The target was the flagellar export chaperone FliS from Gammaproteobacteria.

Target sequence: MFTDDNPLTAYQHNAGAARIASASPQQLVVILLDHLLDELDCIESHIATRQLNSKGDSISKCLEILHVLDASLDIQNGGALAENLHQLYDFCCRRLLDANLRNQVAPLAEVRRVIIPLKEGWEGTRG

Starting nanobody, numbered sequentially along the chain: ELQLVESGGGLVQAGGSLTVSCAASGFVSNISLMHWSRQAPGKERELVATINRRGNIIYADTVKGRFTISRDNAKNTLYLQMNSLKPEDTAMYYCARRPRSPNEFEYWGQGTQVTVSG

Backbone model:
Amino acid sequence: MFTDDNPLTAYQHNAGAARIASASPQQLVVILLDHLLDELDCIESHIATRQLNSKGDSISKCLEILHVLDASLDIQNGGALAENLHQLYDFCCRRLLDANLRNQVAPLAEVRRVIIPLKEGWEGTRG
Amino acid sequence: ELQLVESGGGLVQAGGSLTVSCAASGFVSNISLMHWSRQAPGKERELVATINRRGNIIYADTVKGRFTISRDNAKNTLYLQMNSLKPEDTAMYYCARRPRSPNEFEYWGQGTQVTVSG
Repeated sequence: MFTDDNPLTAYQHNAGAARIASASPQQLVVILLDHLLDELDCIESHIATRQLNSKGDSISKCLEILHVLDASLDIQNGGALAENLHQLYDFCCRRLLDANLRNQVAPLAEVRRVIIPLKEGWEGTRG
Repeated sequence: ELQLVESGGGLVQAGGSLTVSCAASGFVSNISLMHWSRQAPGKERELVATINRRGNIIYADTVKGRFTISRDNAKNTLYLQMNSLKPEDTAMYYCARRPRSPNEFEYWGQGTQVTVSG
């Protein structure tokens, strides 16, 4: 699923050296998915408080996380799983852009419905 | 079931301070967001402050710099410290907790009244 030049490693390096030293690729995915879920809470709160500039910042953080996850997929060697994950990440990006455009929280719930089971699947593969 | 009970409300002079708290029992481990909301007479309920699992905190613009949300996980208690209170802060204050699953309803307390005179 993951290539040797994994964008997750580059993202981890930019986020902090201590996390790079201690995290496997599977741990990095779970960390990113947790960050995404927590940032969705921020988007919802910014919409509810009409803080639209901060909402945009939080949307951009979510899109960056999704782009890192998507870029880490080995489409050539990952088979149907890598293709399915790509489509799920793309779906989440589209829902986030819709939430941003319309200042609505309903698309965020659709993103959570994708991300929560995905995170649980990663945690359950070998914990 | 998770139950939330607010306390600490009361009558305060404008410019004064008050801290409200929200004790939880029957705690569930999948809570993604905790928040305070308020409802003034004749107005819709509005979000005041939130804190998520990572500790990210967001305030409504009307309370920034004056209010502080915090939590004590050992006591299962959420706090809202309110300084420089104004008459427009008068409202019923509710604490709430949102489960991580989007298919579950939020848990809400019964509220505590804060009245600012002056």

All structures and binding effects were predicted from computed models of the complex, rather than measured.

## Position 58 with position 103

The first variant combined Ile58→His in the nanobody's CDR2 with Asn103→Tyr in CDR3. Ile58 had rested against target Cys42, Ser45 and His46, while Asn103 only grazed target Arg113. The pair was predicted to be deleterious, so the parent sequence stayed unchanged. No reliable binding pose emerged, and neither edit could be blamed alone.

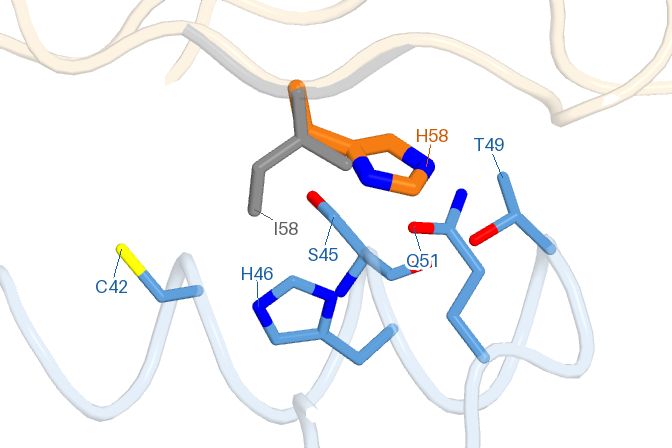
Ile58→His overlaid on the parent's pose, with the old side chain gray, the new one orange, and target residues including Cys42, Ser45 and His46 blue. Each close-up shows one of several predicted models, with close polar atoms joined by dashes; the discussion ignores those that don't recur across predictions.

## Position 59 with position 98

Next came Tyr59→Ser in CDR2 and Arg98→His in CDR3. Tyr59's backbone had hydrogen-bonded to target Gln51, and Arg98 had formed a salt bridge with target Glu44, near target Arg112. The calculation disfavored this variant and left its placement uncertain. Histidine, shorter and mostly uncharged, may have broken the bridge, though the edits were not separated.

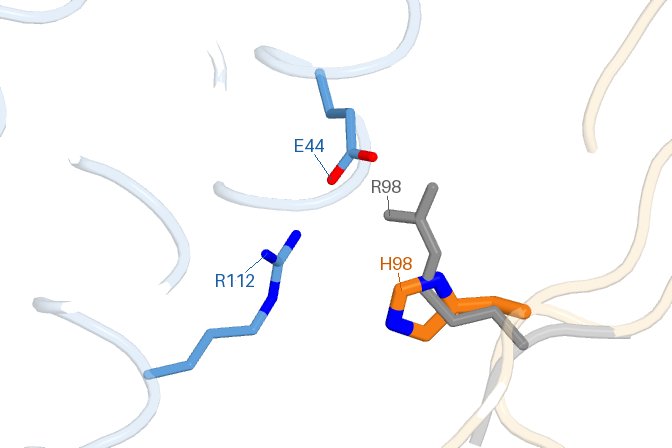
Arg98→His overlaid on the parent's pose, beside target Glu44 and Arg112.

## Position 54

Arg54→Lys changed a CDR2 residue that lay against target His35 and Asp38. It was inferior by the score. Without a dependable pose, new contacts were unknown, but positive charge alone was apparently insufficient here.

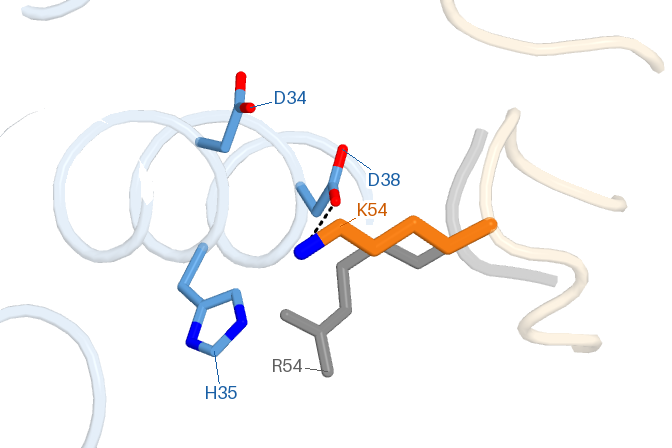
Arg54→Lys with target Asp34, His35 and Asp38.

## Position 52

Also in CDR2, Asn52→Lys replaced a residue that hydrogen-bonded to the backbone of target Asp38 and touched target Asp41. The edit was computed to be unfavorable, with no convincing pose. Despite the acidic surroundings, a long lysine probably fitted poorly where a compact amide had approached the helix.

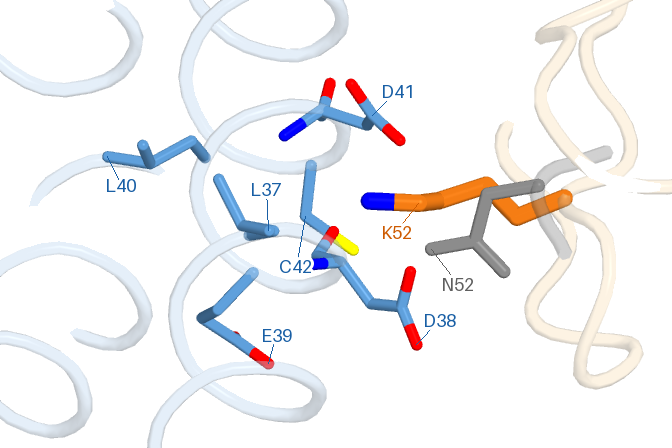
Asn52→Lys overlaid on the parent's pose, near target Asp38 and Asp41.

## Position 101

Ser101→Thr added a methyl group to a CDR3 residue that brushed target Ile116. The calculation favored it, and it became the parent sequence. Thr101 still made only glancing contact, but binder Pro102 now met Ile116, while binder Glu104 touched target Ala109 and formed a salt bridge with target Arg112. The branched threonine may have positioned the loop for its neighbors.

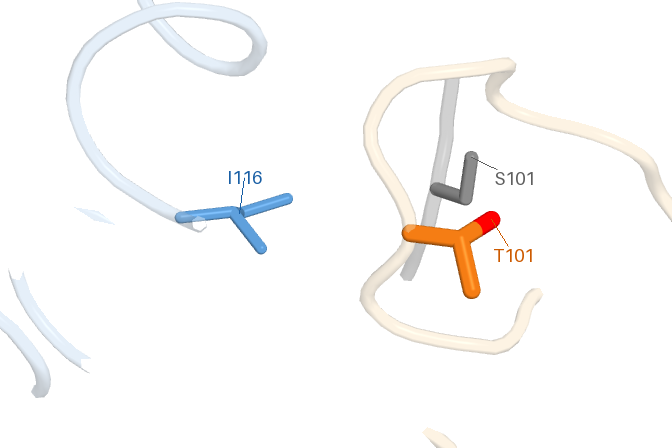
Ser101→Thr beside target Ile116.

## Position 32

In CDR1, Ser32→Trp replaced a residue that just reached target Asp41. The effect was predicted to be strongly deleterious. The nanobody could not be placed reliably, perhaps because the bulky indole lacked room beside the helix.

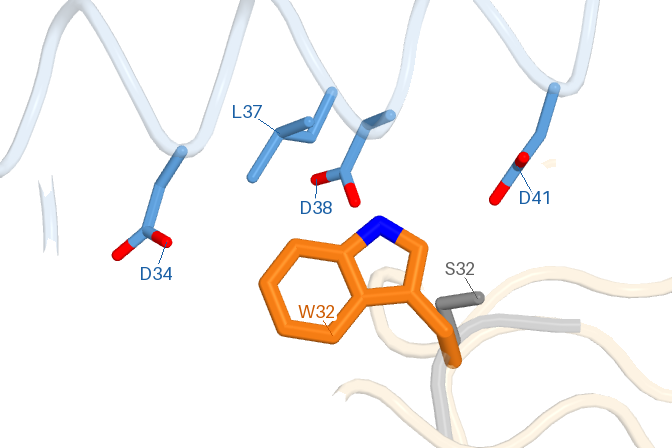
Ser32→Trp with target Asp34, Leu37, Asp38 and Asp41.

## Position 58

Ile58→Thr altered the CDR2 side chain covering target Cys42, Ser45 and His46. By the score, this variant was inferior. Threonine kept Ser45 and His46 but lost Cys42, suggesting that the larger, nonpolar isoleucine better suited the fairly hydrophobic cysteine.

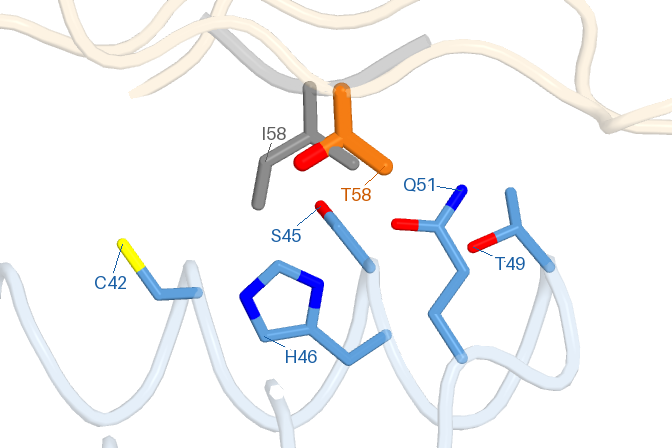
Ile58→Thr near target Cys42, Ser45 and His46.

## Position 28 with position 102

Val28→Ile in CDR1 accompanied Pro102→Val in CDR3. Val28 had no lasting target contact, whereas Pro102 lay against target Arg113 and Ile116. The pair was predicted to be beneficial, and both edits were carried forward. Val102 kept those contacts and added target Pro117, while Ile28 stayed off the interface. Broader nonpolar contact was a plausible reason, although neither edit was tested alone.

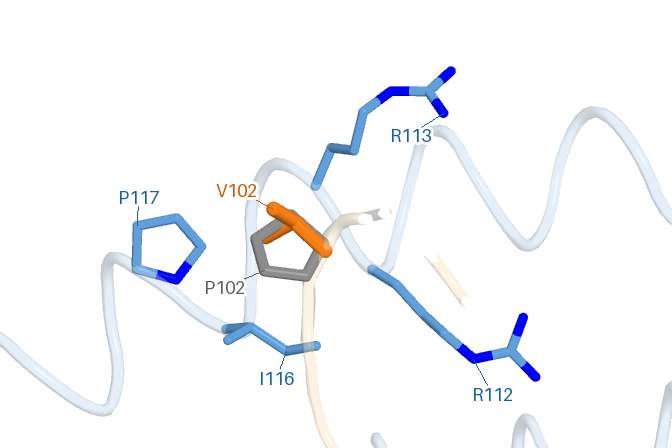
Pro102→Val with target Arg112, Arg113, Ile116 and Pro117.

## Position 105

Phe105→Pro changed a CDR3 residue with no persistent partner on the target. It was computed to be highly unfavorable, and no trustworthy pose resulted. Removing the aromatic ring or restricting the backbone may have distorted the loop.

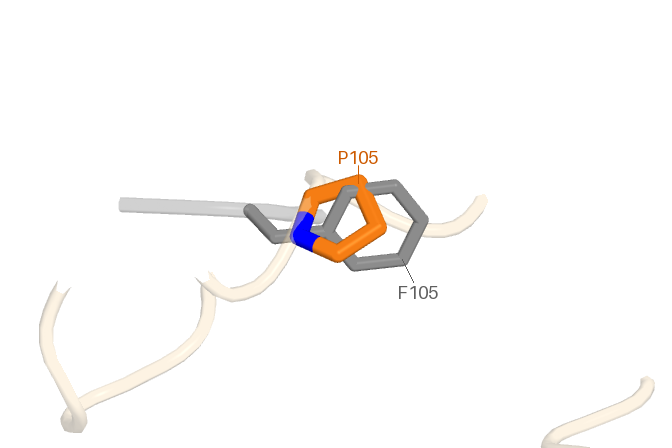
Phe105→Pro, with no target residue close enough to draw.

## Position 53

Arg53→Lys replaced a CDR2 arginine that touched target Asp34 and Asp38, forming a salt bridge with the latter. This variant was disfavored by the calculation. Lysine paired with Asp34 instead and approached the like-charged target Lys119. Binder Thr50 and Asn103 gained contacts, but binder Arg100 and Val102 both lost target Ile116, and Val102 also lost target Arg113. The altered pairing may have shifted CDR3 off its patch.

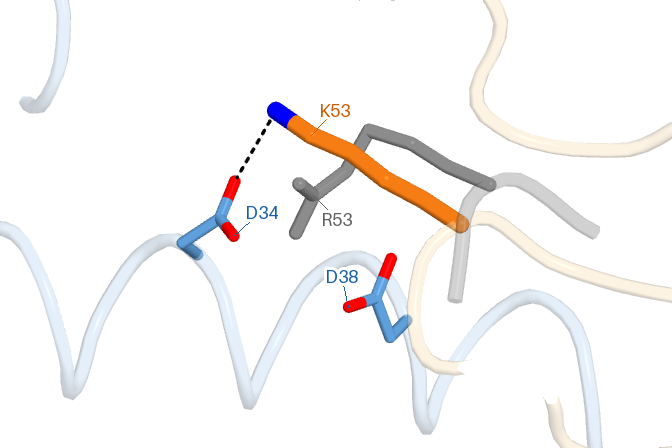
Arg53→Lys with target Asp34 and Asp38.

## Position 58 in a new background

Ile58→Thr was then applied to the current parent sequence, where Ile58 still covered target Cys42, Ser45 and His46. It was far inferior by the score. Threonine added a hydrogen bond to His46 but again lost Cys42, and binder framework residue Leu47 lost target Ala48. The polar bond apparently could not repay the missing nonpolar contact.

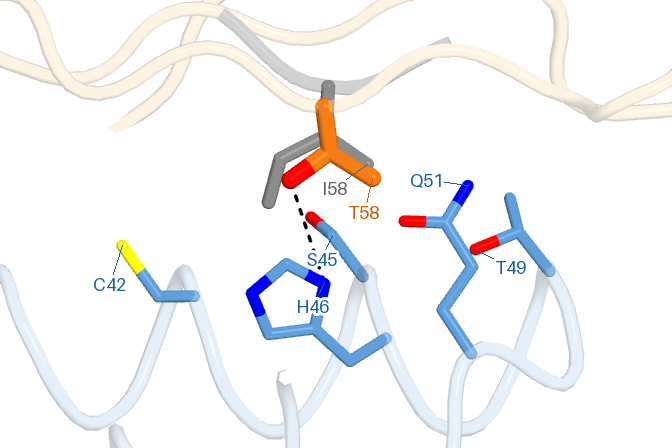
Ile58→Thr beside target Cys42, Ser45 and His46.

## Position 34

Met34→Ser shortened a nanobody CDR1 residue that made no consistent contact with FliS. The calculation strongly favored the edit, and it entered the parent sequence. Ser34 did not engage the target either. Elsewhere, binder Thr50 and Asn52 settled against target Ser45 and Asp41, respectively, and binder Arg54 gained a salt bridge with target Glu39. The effect seemed indirect, perhaps an internal adjustment that seated CDR2 more closely.

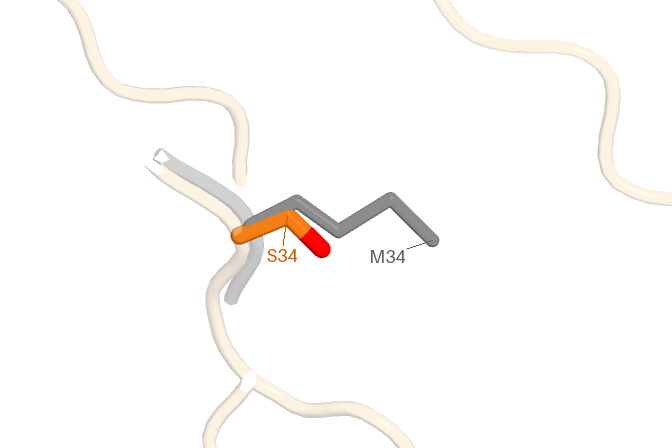
Met34→Ser, with no target residue near enough to show.

## Position 32 with position 33

Ser32→Ala and Leu33→Val changed adjacent CDR1 residues. By then, Ser32 hydrogen-bonded to target Asp41, which Leu33 also touched. Together, the edits were predicted to be strongly deleterious. Val33 retained its contact, but Ala32, lacking a hydroxyl, merely skimmed Asp41. Binder Thr50 and Asn52 lost their hydrogen bonds, and binder Glu104 approached the like-charged target Glu44. Trimming this pair probably unsettled the surrounding polar network.

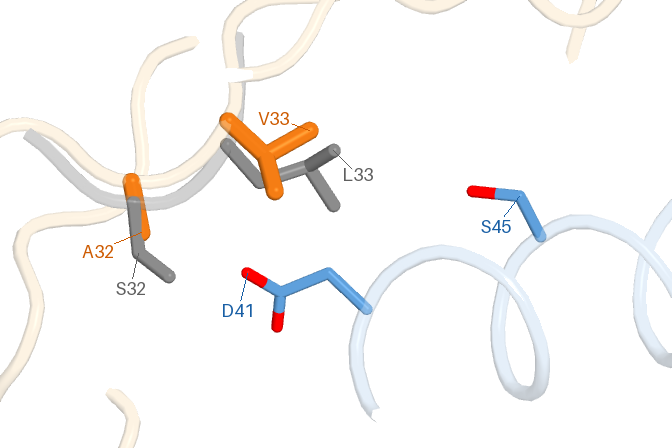
Leu33→Val and Ser32→Ala with target Asp41 and Ser45.

## Position 56 with position 100

Asn56→Leu in CDR2 came with Arg100→Tyr in CDR3. Asn56 had touched target Cys42. Arg100 had formed salt bridges with target Asp34, Asp38 and Asp41 while lying against target Leu37 and Ile116. The variant was heavily disfavored by the calculation, with no credible pose. Removing a positive charge from that acidic cluster was a likely cause, though Leu56 could have contributed.

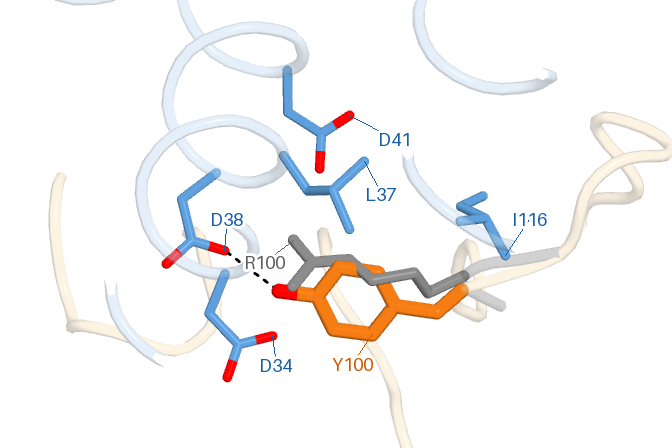
Arg100→Tyr with target Asp34, Leu37, Asp38, Asp41 and Ile116.

## Position 50 with position 98

Thr50→Ser in CDR2 was paired with Arg98→Leu in CDR3. Thr50 had touched and hydrogen-bonded to target Ser45, while Arg98 formed salt bridges with target Asp41 and Glu44. The combination was computed to be highly unfavorable, and its pose remained unresolved. Leucine could not form those bridges, which may have outweighed any relief of repulsion from target Arg112. The serine's share was unknown.

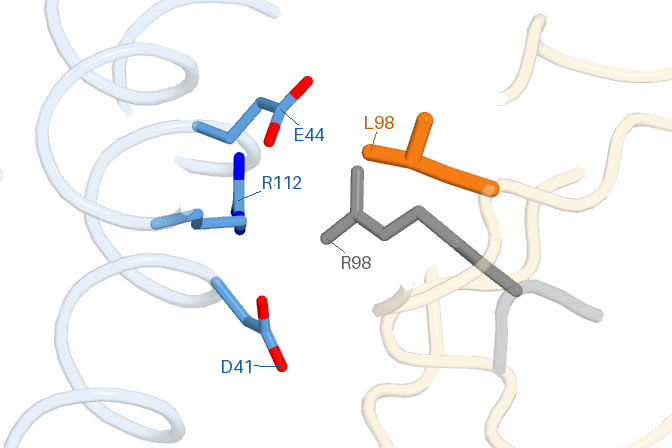
Arg98→Leu with target Asp41, Glu44 and Arg112.

## Position 52 with position 58

Asn52→Thr and Ile58→Pro both fell in CDR2. Asn52 had engaged the target's Asp38 backbone and Asp41, and Ile58 its Cys42, Ser45 and His46. By the score, the variant was markedly inferior. Thr52 lost the backbone hydrogen bond, and Pro58 lost Cys42. Binder Arg53 also loosened from target Asp34 and Asp38, and binder Arg54 lost its bridge to target Glu39, suggesting a disturbance across the loop.

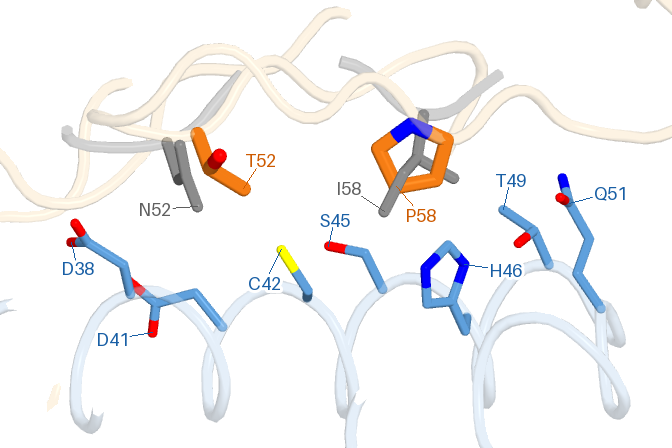
Ile58→Pro and Asn52→Thr near target Asp38, Asp41, Cys42, Ser45 and His46.

## What the predictions favored

The best design carried Val28→Ile, Met34→Ser, Ser101→Thr and Pro102→Val. It was far superior to the start by the score, with a confidently predicted interface.

Final sequence: ELQLVESGGGLVQAGGSLTVSCAASGFISNISLSHWSRQAPGKERELVATINRRGNIIYADTVKGRFTISRDNAKNTLYLQMNSLKPEDTAMYYCARRPRTVNEFEYWGQGTQVTVSG

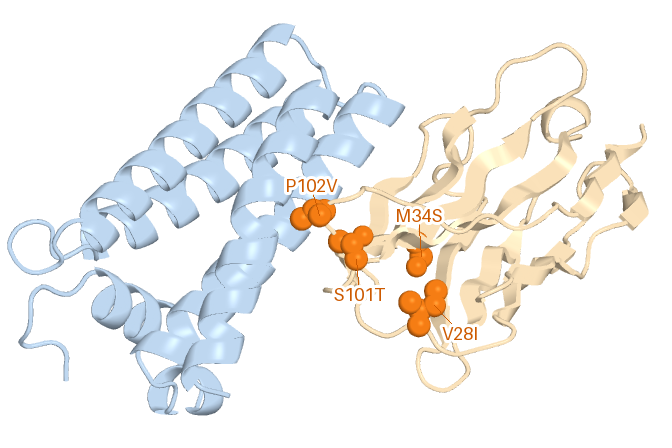
The final complex, with the target pale blue, the binder pale orange, and side chains that differ from the start as orange spheres.

The predictions favored binder arginines at 53, 54, 98 and 100 facing the acidic target helix from Asp34 to Glu44. Beside them, they favored compact hydrogen-bonding residues at Ser32, Thr50 and Asn52, with Leu33 against target Asp41, although several of these preferences rested on paired edits. Nonpolar binder side chains suited two patches: Ile58 over target Cys42, and Val102 against target Ile116 and Pro117. Nearby, binder Glu104 complemented target Arg112.

Binder Ser34 and Thr101 appeared to support this interface indirectly, making residues behind the contacts worth exploring. The calculations argued against lysine at binder positions 52, 53 or 54, tryptophan at 32, threonine at 58 and proline at 105, and disfavored every variant that removed an arginine from the face meeting the acidic helix.